A nanobody for a Streptomyces envelope stress response protein

The target is an Asp23/Gls24 family envelope stress response protein from Streptomyces, possibly just one domain of it.

Target sequence: MSTDVTERPPVRERGATTVADRVVAKISAQAAKEALGGVPEGGHRPHASVVVHRDAARISVSLELDYPTDVGRRCGAVRARVRGRVEELVGMEVHEVAVHVERLHSPRTAPAARKGRLA

Starting nanobody sequence: QVQLQESGGGLVQAGGSLRLSCAVSGITFSIYNMYWYRQAPGKQRELVAIITDDGDPIYADSAKGRFTISRDNTKNTVYLQMDNLKPEDTAVYYCNAKYRRLNYWGQGTQVTVSS

Co-folded model of the target and the binder:
Amino acid sequence: MSTDVTERPPVRERGATTVADRVVAKISAQAAKEALGGVPEGGHRPHASVVVHRDAARISVSLELDYPTDVGRRCGAVRARVRGRVEELVGMEVHEVAVHVERLHSPRTAPAARKGRLA
Amino acid sequence: QVQLQESGGGLVQAGGSLRLSCAVSGITFSIYNMYWYRQAPGKQRELVAIITDDGDPIYADSAKGRFTISRDNTKNTVYLQMDNLKPEDTAVYYCNAKYRRLNYWGQGTQVTVSS
């Protein structure tokens, strides 16, 4: 029987850090907004949920887009920016970024600018 | 030759305020993302706040609404204003600077909040 465990500290602090999942989610949502260049008029800011397991993150981002637009390209830009900012800011490996487009905003859905015009 | 020096810690009663400063030398401060972490005895060092090189703050839930991170690029200094302090805020607070693969830490400043 080795007695090494009783002779050494059971856990060695070597500068280990922790970053809460909600912080990673906030970083992800901000990065998504940056990749989109803003928020659609009348829309909501992107939001994210994050699961961290064994120091790797799986990120789900929900967002809204103006239409018409190249949805595939914009979602690709969001995925790339989210991964990059999370890795840059917190040094955490990102296993997946799933992007969900919840709503498309058409110019024809804009509120009537003049109430006297009924179309 | 890179140096991060925290100051402003100390003993304060619950409900009180402190302002931490971290003076940075030996780097091009303006391109670094700046961080405050804290470590209570027996716990892991946890993130409190980030301020990006563009000046955008990000807060952990424990800090939201009570702490304000800021930076002054002309003085190469990052600040943490801590208001409405609670005993659970007692920790050593560390300044951290990151740019790409470069990662620098300060020595820490003790904050003790008495009830």

The site spans two helical stretches of the target, Arg22 to Glu34 and Arg85 to Val90, and neighbouring loops, including the one holding Thr17 to Val19. Residues are numbered sequentially along each chain, without an antibody numbering scheme. Every structure and binding outcome here is computed rather than measured. Each trial alters the best design so far, and its swaps are kept only if the prediction improves.

1. Q: The binder's Lys98, in CDR3, grazes the target's Leu89 and Val90. Does swapping Lys98 to Asp leave predicted binding better or worse? A: Far worse. The model can no longer place the binder reliably. The swap reverses a charge near the target's acidic Glu88, so repulsion is a plausible cause.

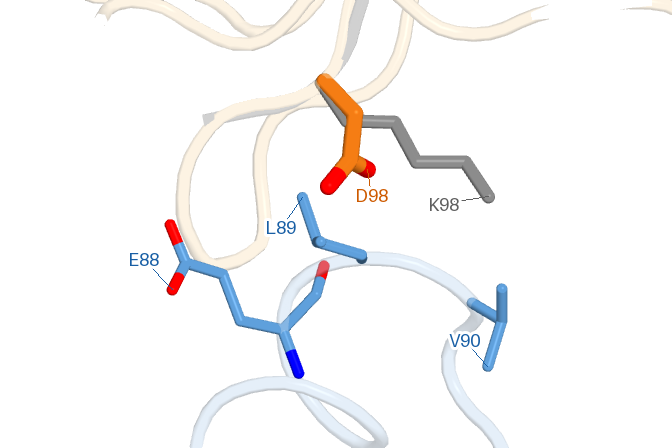
Lys98 to Asp, laid onto the earlier pose by the target's Glu88, Leu89 and Val90, with the old side chain gray, the new one orange and target residues blue. Only one of the repeated predictions is pictured each time, with dashes for its possible hydrogen bonds; the discussion ignores those that don't recur across predictions.

2. Q: The binder's Tyr35, in CDR1, rests on the target's Leu89 and hydrogen bonds to its backbone, while Tyr59, in CDR2, bonds through its own backbone to the target's Lys26. Would the binder be expected to bind better or worse after Tyr35 to Phe and Tyr59 to Phe? A: Much worse. Phe59 keeps its bond. Phe35 still lies against Leu89 but cannot hydrogen bond, and the binder's Leu47 loses the target's Val23. Keeping a bulky ring without its polar anchor may be costly, though the swaps cannot be judged separately.

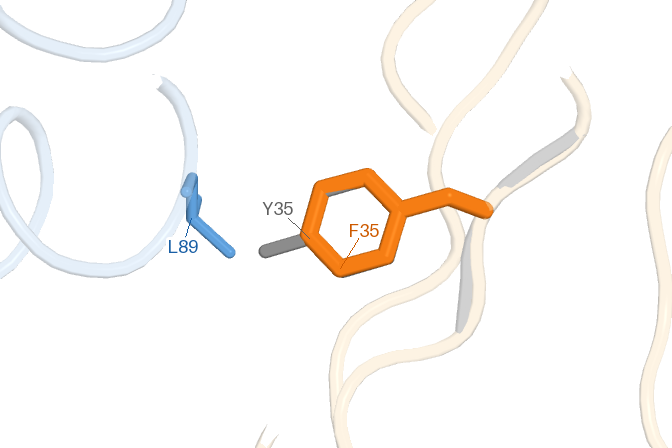
Tyr35 to Phe beside the target's Leu89, with the old binder laid onto the new pose.

3. Q: The binder's Tyr35 holds the target's Leu89, and Ile50, in CDR2, brushes the target's Val23 and Ile27. Is the interaction likely to be reinforced by Tyr35 to Leu and Ile50 to Pro? A: No, it is predicted to be badly undermined, with no dependable binding arrangement. Proline lacks a backbone NH and could distort the strand, although this pair alone cannot show which swap is responsible.

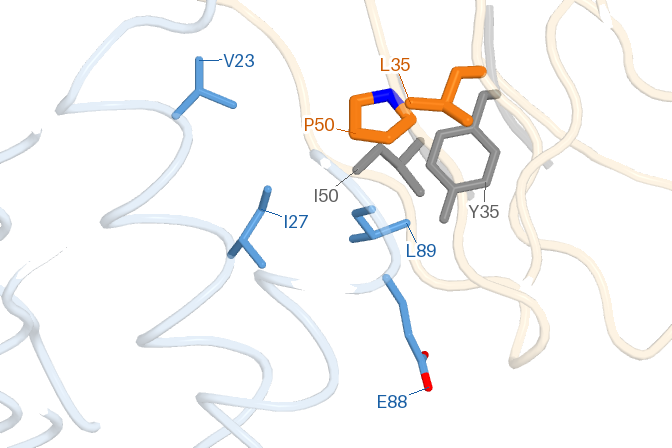
Tyr35 to Leu and Ile50 to Pro, with the target's Val23, Ile27, Glu88 and Leu89.

4. Q: The binder's Asn33, in CDR1, hydrogen bonds to the target's Glu88 and sits against Leu89. In what direction, if any, would Asn33 to Tyr move predicted binding? A: Steeply downward. No trustworthy complex emerges. A large ring probably does not fit where the compact amide meets the helix.

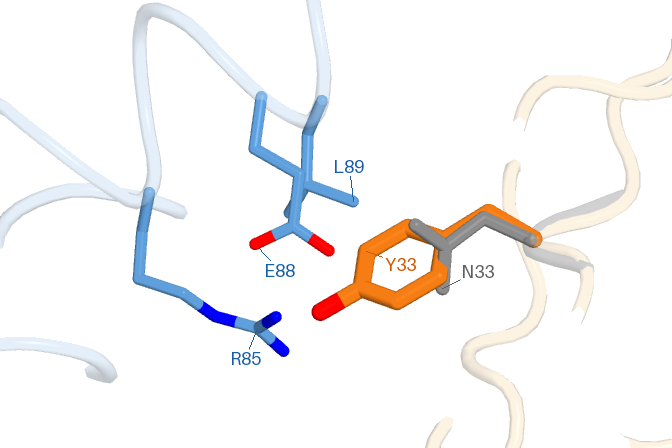
Asn33 to Tyr, laid onto the earlier pose by the target's Arg85, Glu88 and Leu89.

5. Q: Like Asn33, the binder's Thr52, in CDR2, touches the target's Leu89. Is the predicted effect of Asn33 to Tyr with Thr52 to Ser positive, negative or null? A: Strongly negative. The binder's placement is again uncertain. Tyr33 does this by itself, so all that can be said of the smaller Ser52 is that it offers no rescue.

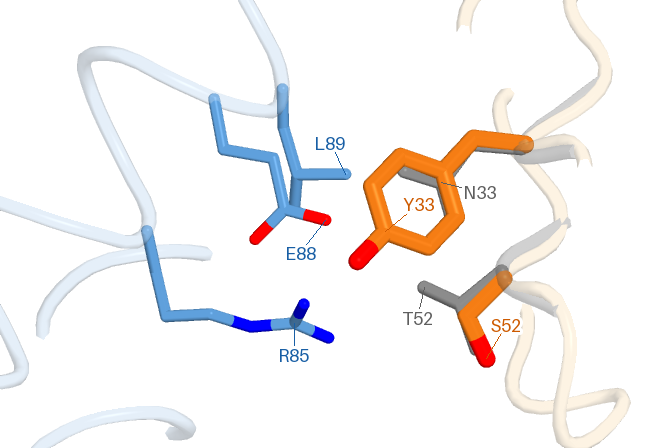
Asn33 to Tyr and Thr52 to Ser, laid onto the earlier pose by the target's Arg85, Glu88 and Leu89.

6. Q: The binder's Thr52 rests on the target's Leu89, and Lys98 skims Leu89 and Val90. True or false: with Thr52 to Ile and Lys98 to Phe, predicted binding falls below that of the best design so far. A: True, and by a wide margin. The model settles on no convincing complex. Although the patch is hydrophobic, the added bulk may crowd it, or the lost positive charge may matter.

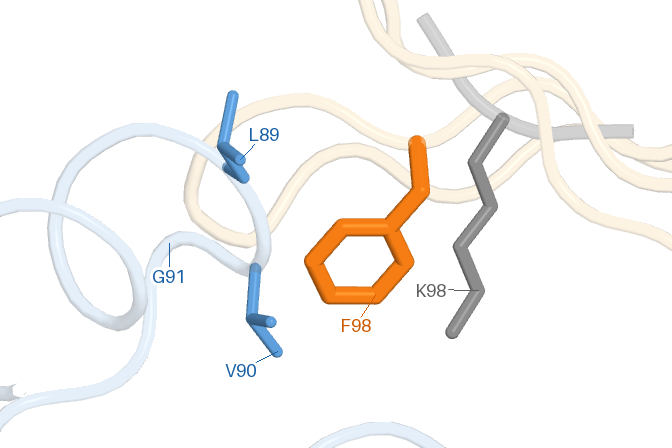
Lys98 to Phe, with the target's Leu89, Val90 and Gly91.

7. Q: The binder's Asp56, in CDR2, lies close to the target's Glu34, another acid. Does Asp56 to Arg leave predicted binding better or worse? A: Better. Arg56 forms a salt bridge with Glu34 and lies along the target's Gln30. Trading repulsion for attraction apparently outweighs its nearness to the target's positive Arg85. Arg56 is carried forward.

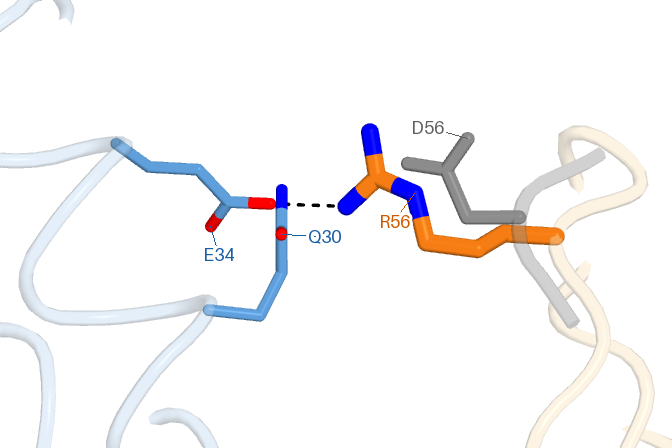
Asp56 to Arg, with the target's Gln30 and Glu34.

8. Q: The binder's Tyr99, in CDR3, has no lasting contact with the target. Would the binder be expected to bind better or worse after Tyr99 to Arg? A: Neither; it should be similar. Arg99 finds no steady partner either, which probably explains the indifference. Tyr99 stays.

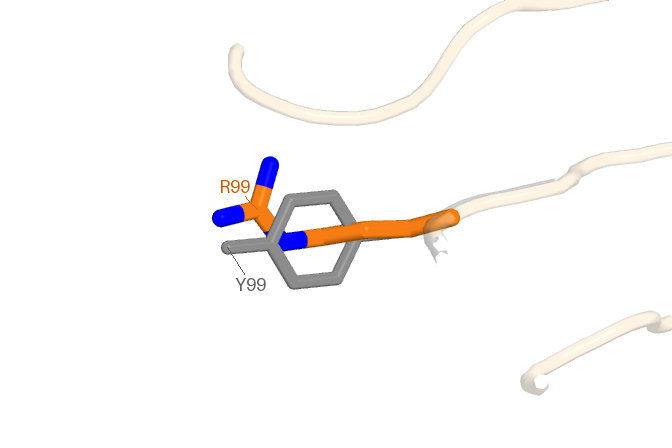
Tyr99 to Arg, with the old binder laid onto the new pose and no target residue near enough to draw.

9. Q: The binder's Asn33 hydrogen bonds to the target's Glu88 and touches Leu89. Is the interaction likely to be reinforced by Asn33 to Asp? A: No, the prediction is severely undermined, and the binder has no reliable position. Asp is almost the same size as Asn, so the likely trouble is a negative charge facing Glu88.

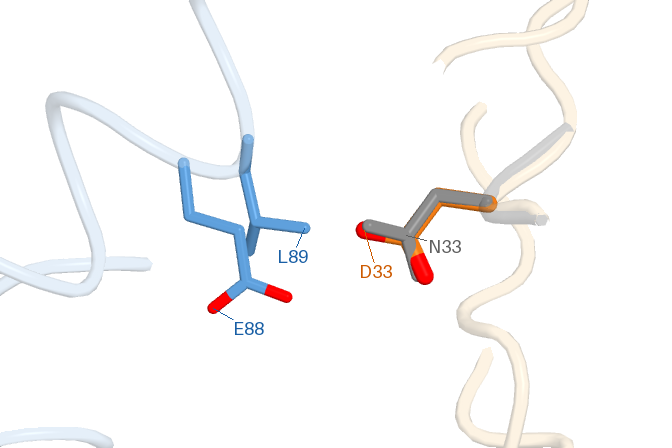
Asn33 to Asp, laid onto the earlier pose by the target's Glu88 and Leu89.

10. Q: The binder's Tyr35 bonds to the backbone of the target's Leu89, and Lys98 lightly meets Leu89 and Val90. In what direction, if any, would Tyr35 to Lys with Lys98 to Asn move predicted binding? A: Sharply downward. Lys35 keeps both the bond and the packing at Leu89, and Asn98 bonds to the backbone of the target's Glu88. However, the binder shifts: its Leu47 leaves Val23, its Thr52 leaves Leu89, and its Asp54 approaches the like-charged Glu34. New contacts, including Ile50 against Leu89, apparently fail to compensate.

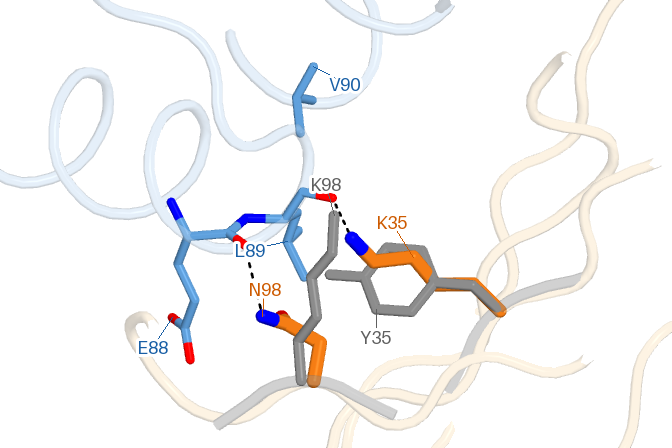
Tyr35 to Lys and Lys98 to Asn by the target's Glu88, Leu89 and Val90, with the old binder laid onto the new pose.

11. Q: The binder's Arg56 pairs with the target's Glu34 and touches Gln30, while Lys98 grazes Leu89 and Val90. Is the predicted effect of Arg56 to Asp with Lys98 to Gln positive, negative or null? A: Very negative, with no credible complex. An acid returns beside Glu34, but the starting design docks despite that, which suggests that losing Lys98 adds to the damage.

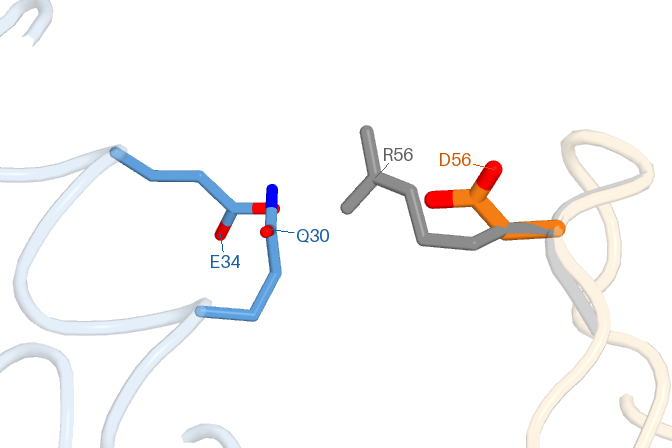
Arg56 to Asp, laid onto the earlier pose by the target's Gln30 and Glu34.

12. Q: The binder's Arg56 meets the target's Gln30 and Glu34 near Arg85, and Lys98 only skims Leu89 and Val90. True or false: with Arg56 to Tyr and Lys98 to Arg, predicted binding falls below that of the best design so far. A: False; it is predicted to bind better. The binder repositions, with Tyr56 lying against Gln30 and hydrogen bonding to it. Arg98 rests on Val90 and reaches the target's Glu13 for a salt bridge. Tyrosine avoids like charges on both sides, and arginine keeps the positive charge with more reach, so either may help. Both are carried forward.

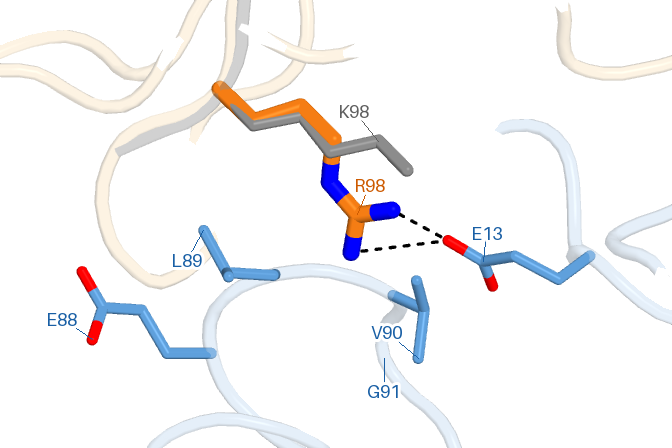
Lys98 to Arg by the target's Glu13 and Glu88 to Gly91, with the old binder laid onto the new pose.

13. Q: The binder's Tyr56 bonds to the target's Gln30, and Asn103, in CDR3, brushes the target's Pro10 and Val11. Do Tyr56 to Asp and Asn103 to Ser leave predicted binding better or worse? A: Worse. The binder shifts, Asp56 gives up Gln30 and sits near the acidic Glu34, and Ser103 has no steady contact. Position 56 seems the likelier cause, having more to lose.

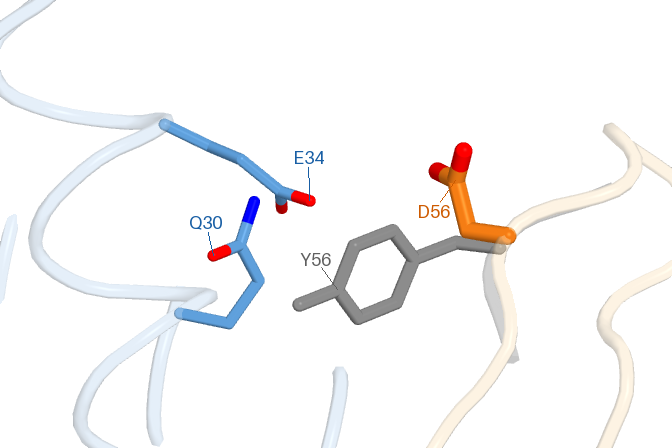
Tyr56 to Asp, with the target's Gln30 and Glu34.

14. Q: The binder's Tyr35 holds the target's Leu89, and Ile58, in CDR2, lies against the target's Ile27. Would the binder be expected to bind better or worse after Tyr35 to Arg and Ile58 to Val? A: Far worse, and the model cannot dock it with any certainty. A long, charged side chain may suit the surface around Leu89 poorly, and valine may cover Ile27 less well. Their shares are unknown.

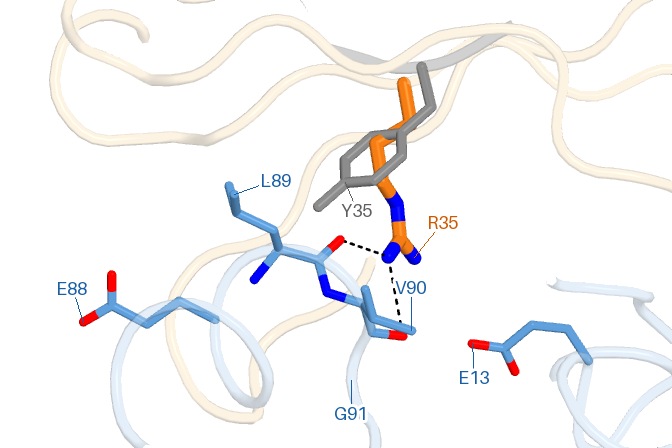
Tyr35 to Arg, with the target's Glu13 and Glu88 to Gly91.

15. Q: The binder's Asn33 still meets the target's Glu88 and Leu89. With Tyr56 and Arg98 in place, is the interaction likely to be reinforced by Asn33 to Tyr? A: No, it is predicted to be greatly undermined. Once more no reliable complex appears, so the gains elsewhere do not seem to make room for a ring here.

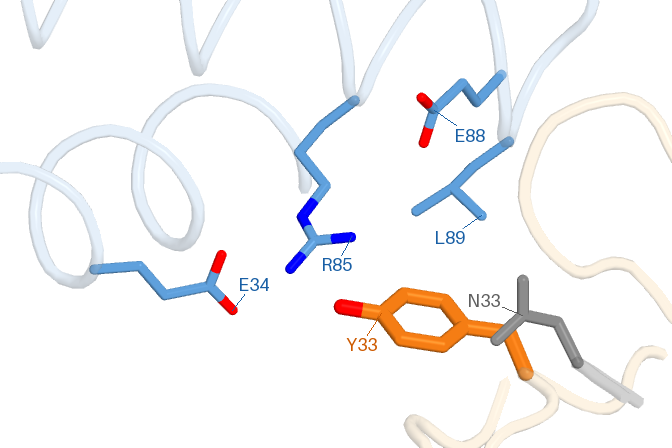
Asn33 to Tyr, with the target's Glu34, Arg85, Glu88 and Leu89.

16. Q: The binder's Tyr99 still has no steady partner on the target. In what direction, if any, would Tyr99 to Arg now move predicted binding? A: No direction; it stays about level. The binder's placement changes, but Arg99 makes no lasting contact, and the swap is not kept.

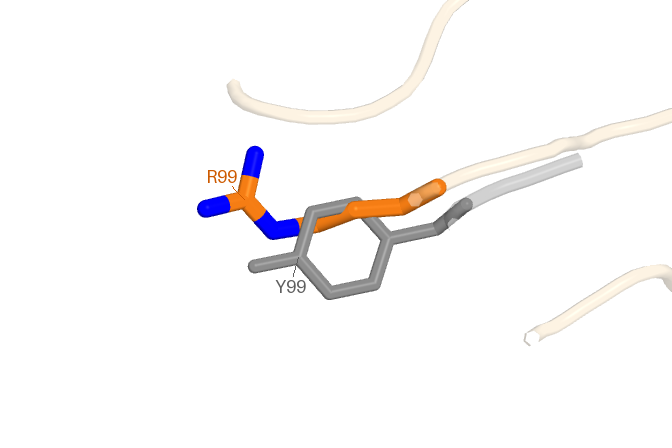
Tyr99 to Arg, with no target residue near enough to draw.

17. Q: The binder's Tyr35 rests on the target's Leu89 and bonds to its backbone, while Tyr99 is unengaged. Is the predicted effect of Tyr35 to Leu with Tyr99 to Arg positive, negative or null? A: Positive. Leu35 only grazes Leu89, and Arg99 only grazes the target's Glu88, but the binder's Ile50 now presses against both Ile27 and Leu89. The gain comes despite the loss of the hydrogen bonds from positions 33 and 35, and despite the binder's Asp54 nearing Glu34. Since Arg99 alone changes little, Leu35 is the likelier contributor, perhaps because a smaller nonpolar side chain lets Ile50 settle in. That also casts suspicion on the proline in trial 3. Both swaps are carried forward.

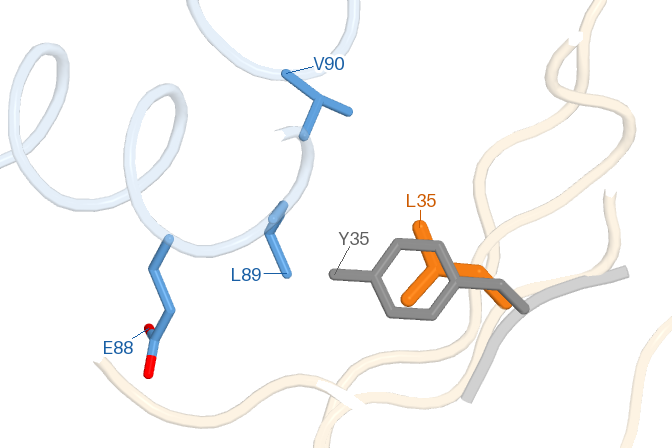
Tyr35 to Leu, with the target's Glu88, Leu89 and Val90.

18. Q: The binder's Tyr56 lies against and bonds to the target's Gln30, and Asn103 skims Pro10 and Val11. True or false: with Tyr56 to Asp and Asn103 to Gln, predicted binding falls below that of the best design so far. A: True, it is expected to bind less well. Asp56 again faces Glu34, and Gln103 finds no steady partner. The binder's Asp54 moves clear of Glu34, but its Arg100 loses a backbone bond to Glu88. The echo of trial 13 points to Asp56, though position 103 changes both times.

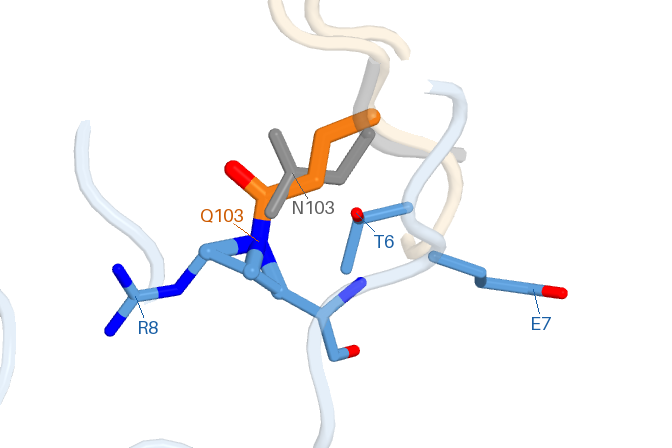
Asn103 to Gln by the target's Thr6, Glu7 and Arg8, with the old binder laid onto the new pose.

The best design overall comes from trial 17 and differs from the start by Tyr35 to Leu, Asp56 to Tyr, Lys98 to Arg and Tyr99 to Arg. Its interface is modelled with confidence, and its predicted binding is far better than the starting design's.

Final sequence: QVQLQESGGGLVQAGGSLRLSCAVSGITFSIYNMLWYRQAPGKQRELVAIITDDGYPIYADSAKGRFTISRDNTKNTVYLQMDNLKPEDTAVYYCNARRRRLNYWGQGTQVTVSS

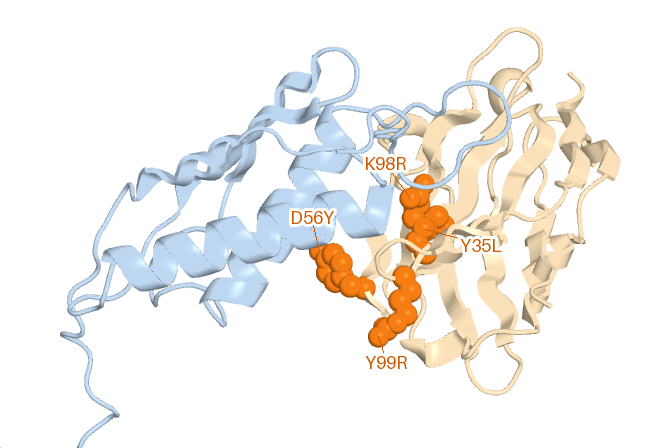
The whole final complex, with the target pale blue, the binder pale orange and the side chains that differ from the start as orange spheres.

The predictions favor a binder that surrounds the target's Leu89 without crowding it. The binder's Asn33, Ile50, Thr52 and Arg98 all touch that residue, while the hydrophobic Ile50 and Ile58 cover the target's Ile27. Binder framework residues supply further contacts, untested by swaps: Arg45 and Leu47 bond backbone to backbone with Thr18, Leu47 covers Val19 and Val23, and Asp61 forms salt bridges with Arg22 and Lys26.

On the binder, the predictions favor small, neutral Asn at 33 and, alongside the other kept swaps, Leu at 35 with Ile50 intact. Position 56 does well with Tyr against the target's Gln30 or Arg paired with Glu34. Position 98 appears to need a long, positive side chain, although the Glu13 salt bridge is absent from the final model. Position 99 accepts Tyr or Arg. The predictions disfavor acids at 33, 56 and 98, near the target's glutamates, and tyrosine's bulk at 33. Phe, Lys or Arg at 35 and Pro at 50 also call for caution, though each is seen only with a second swap.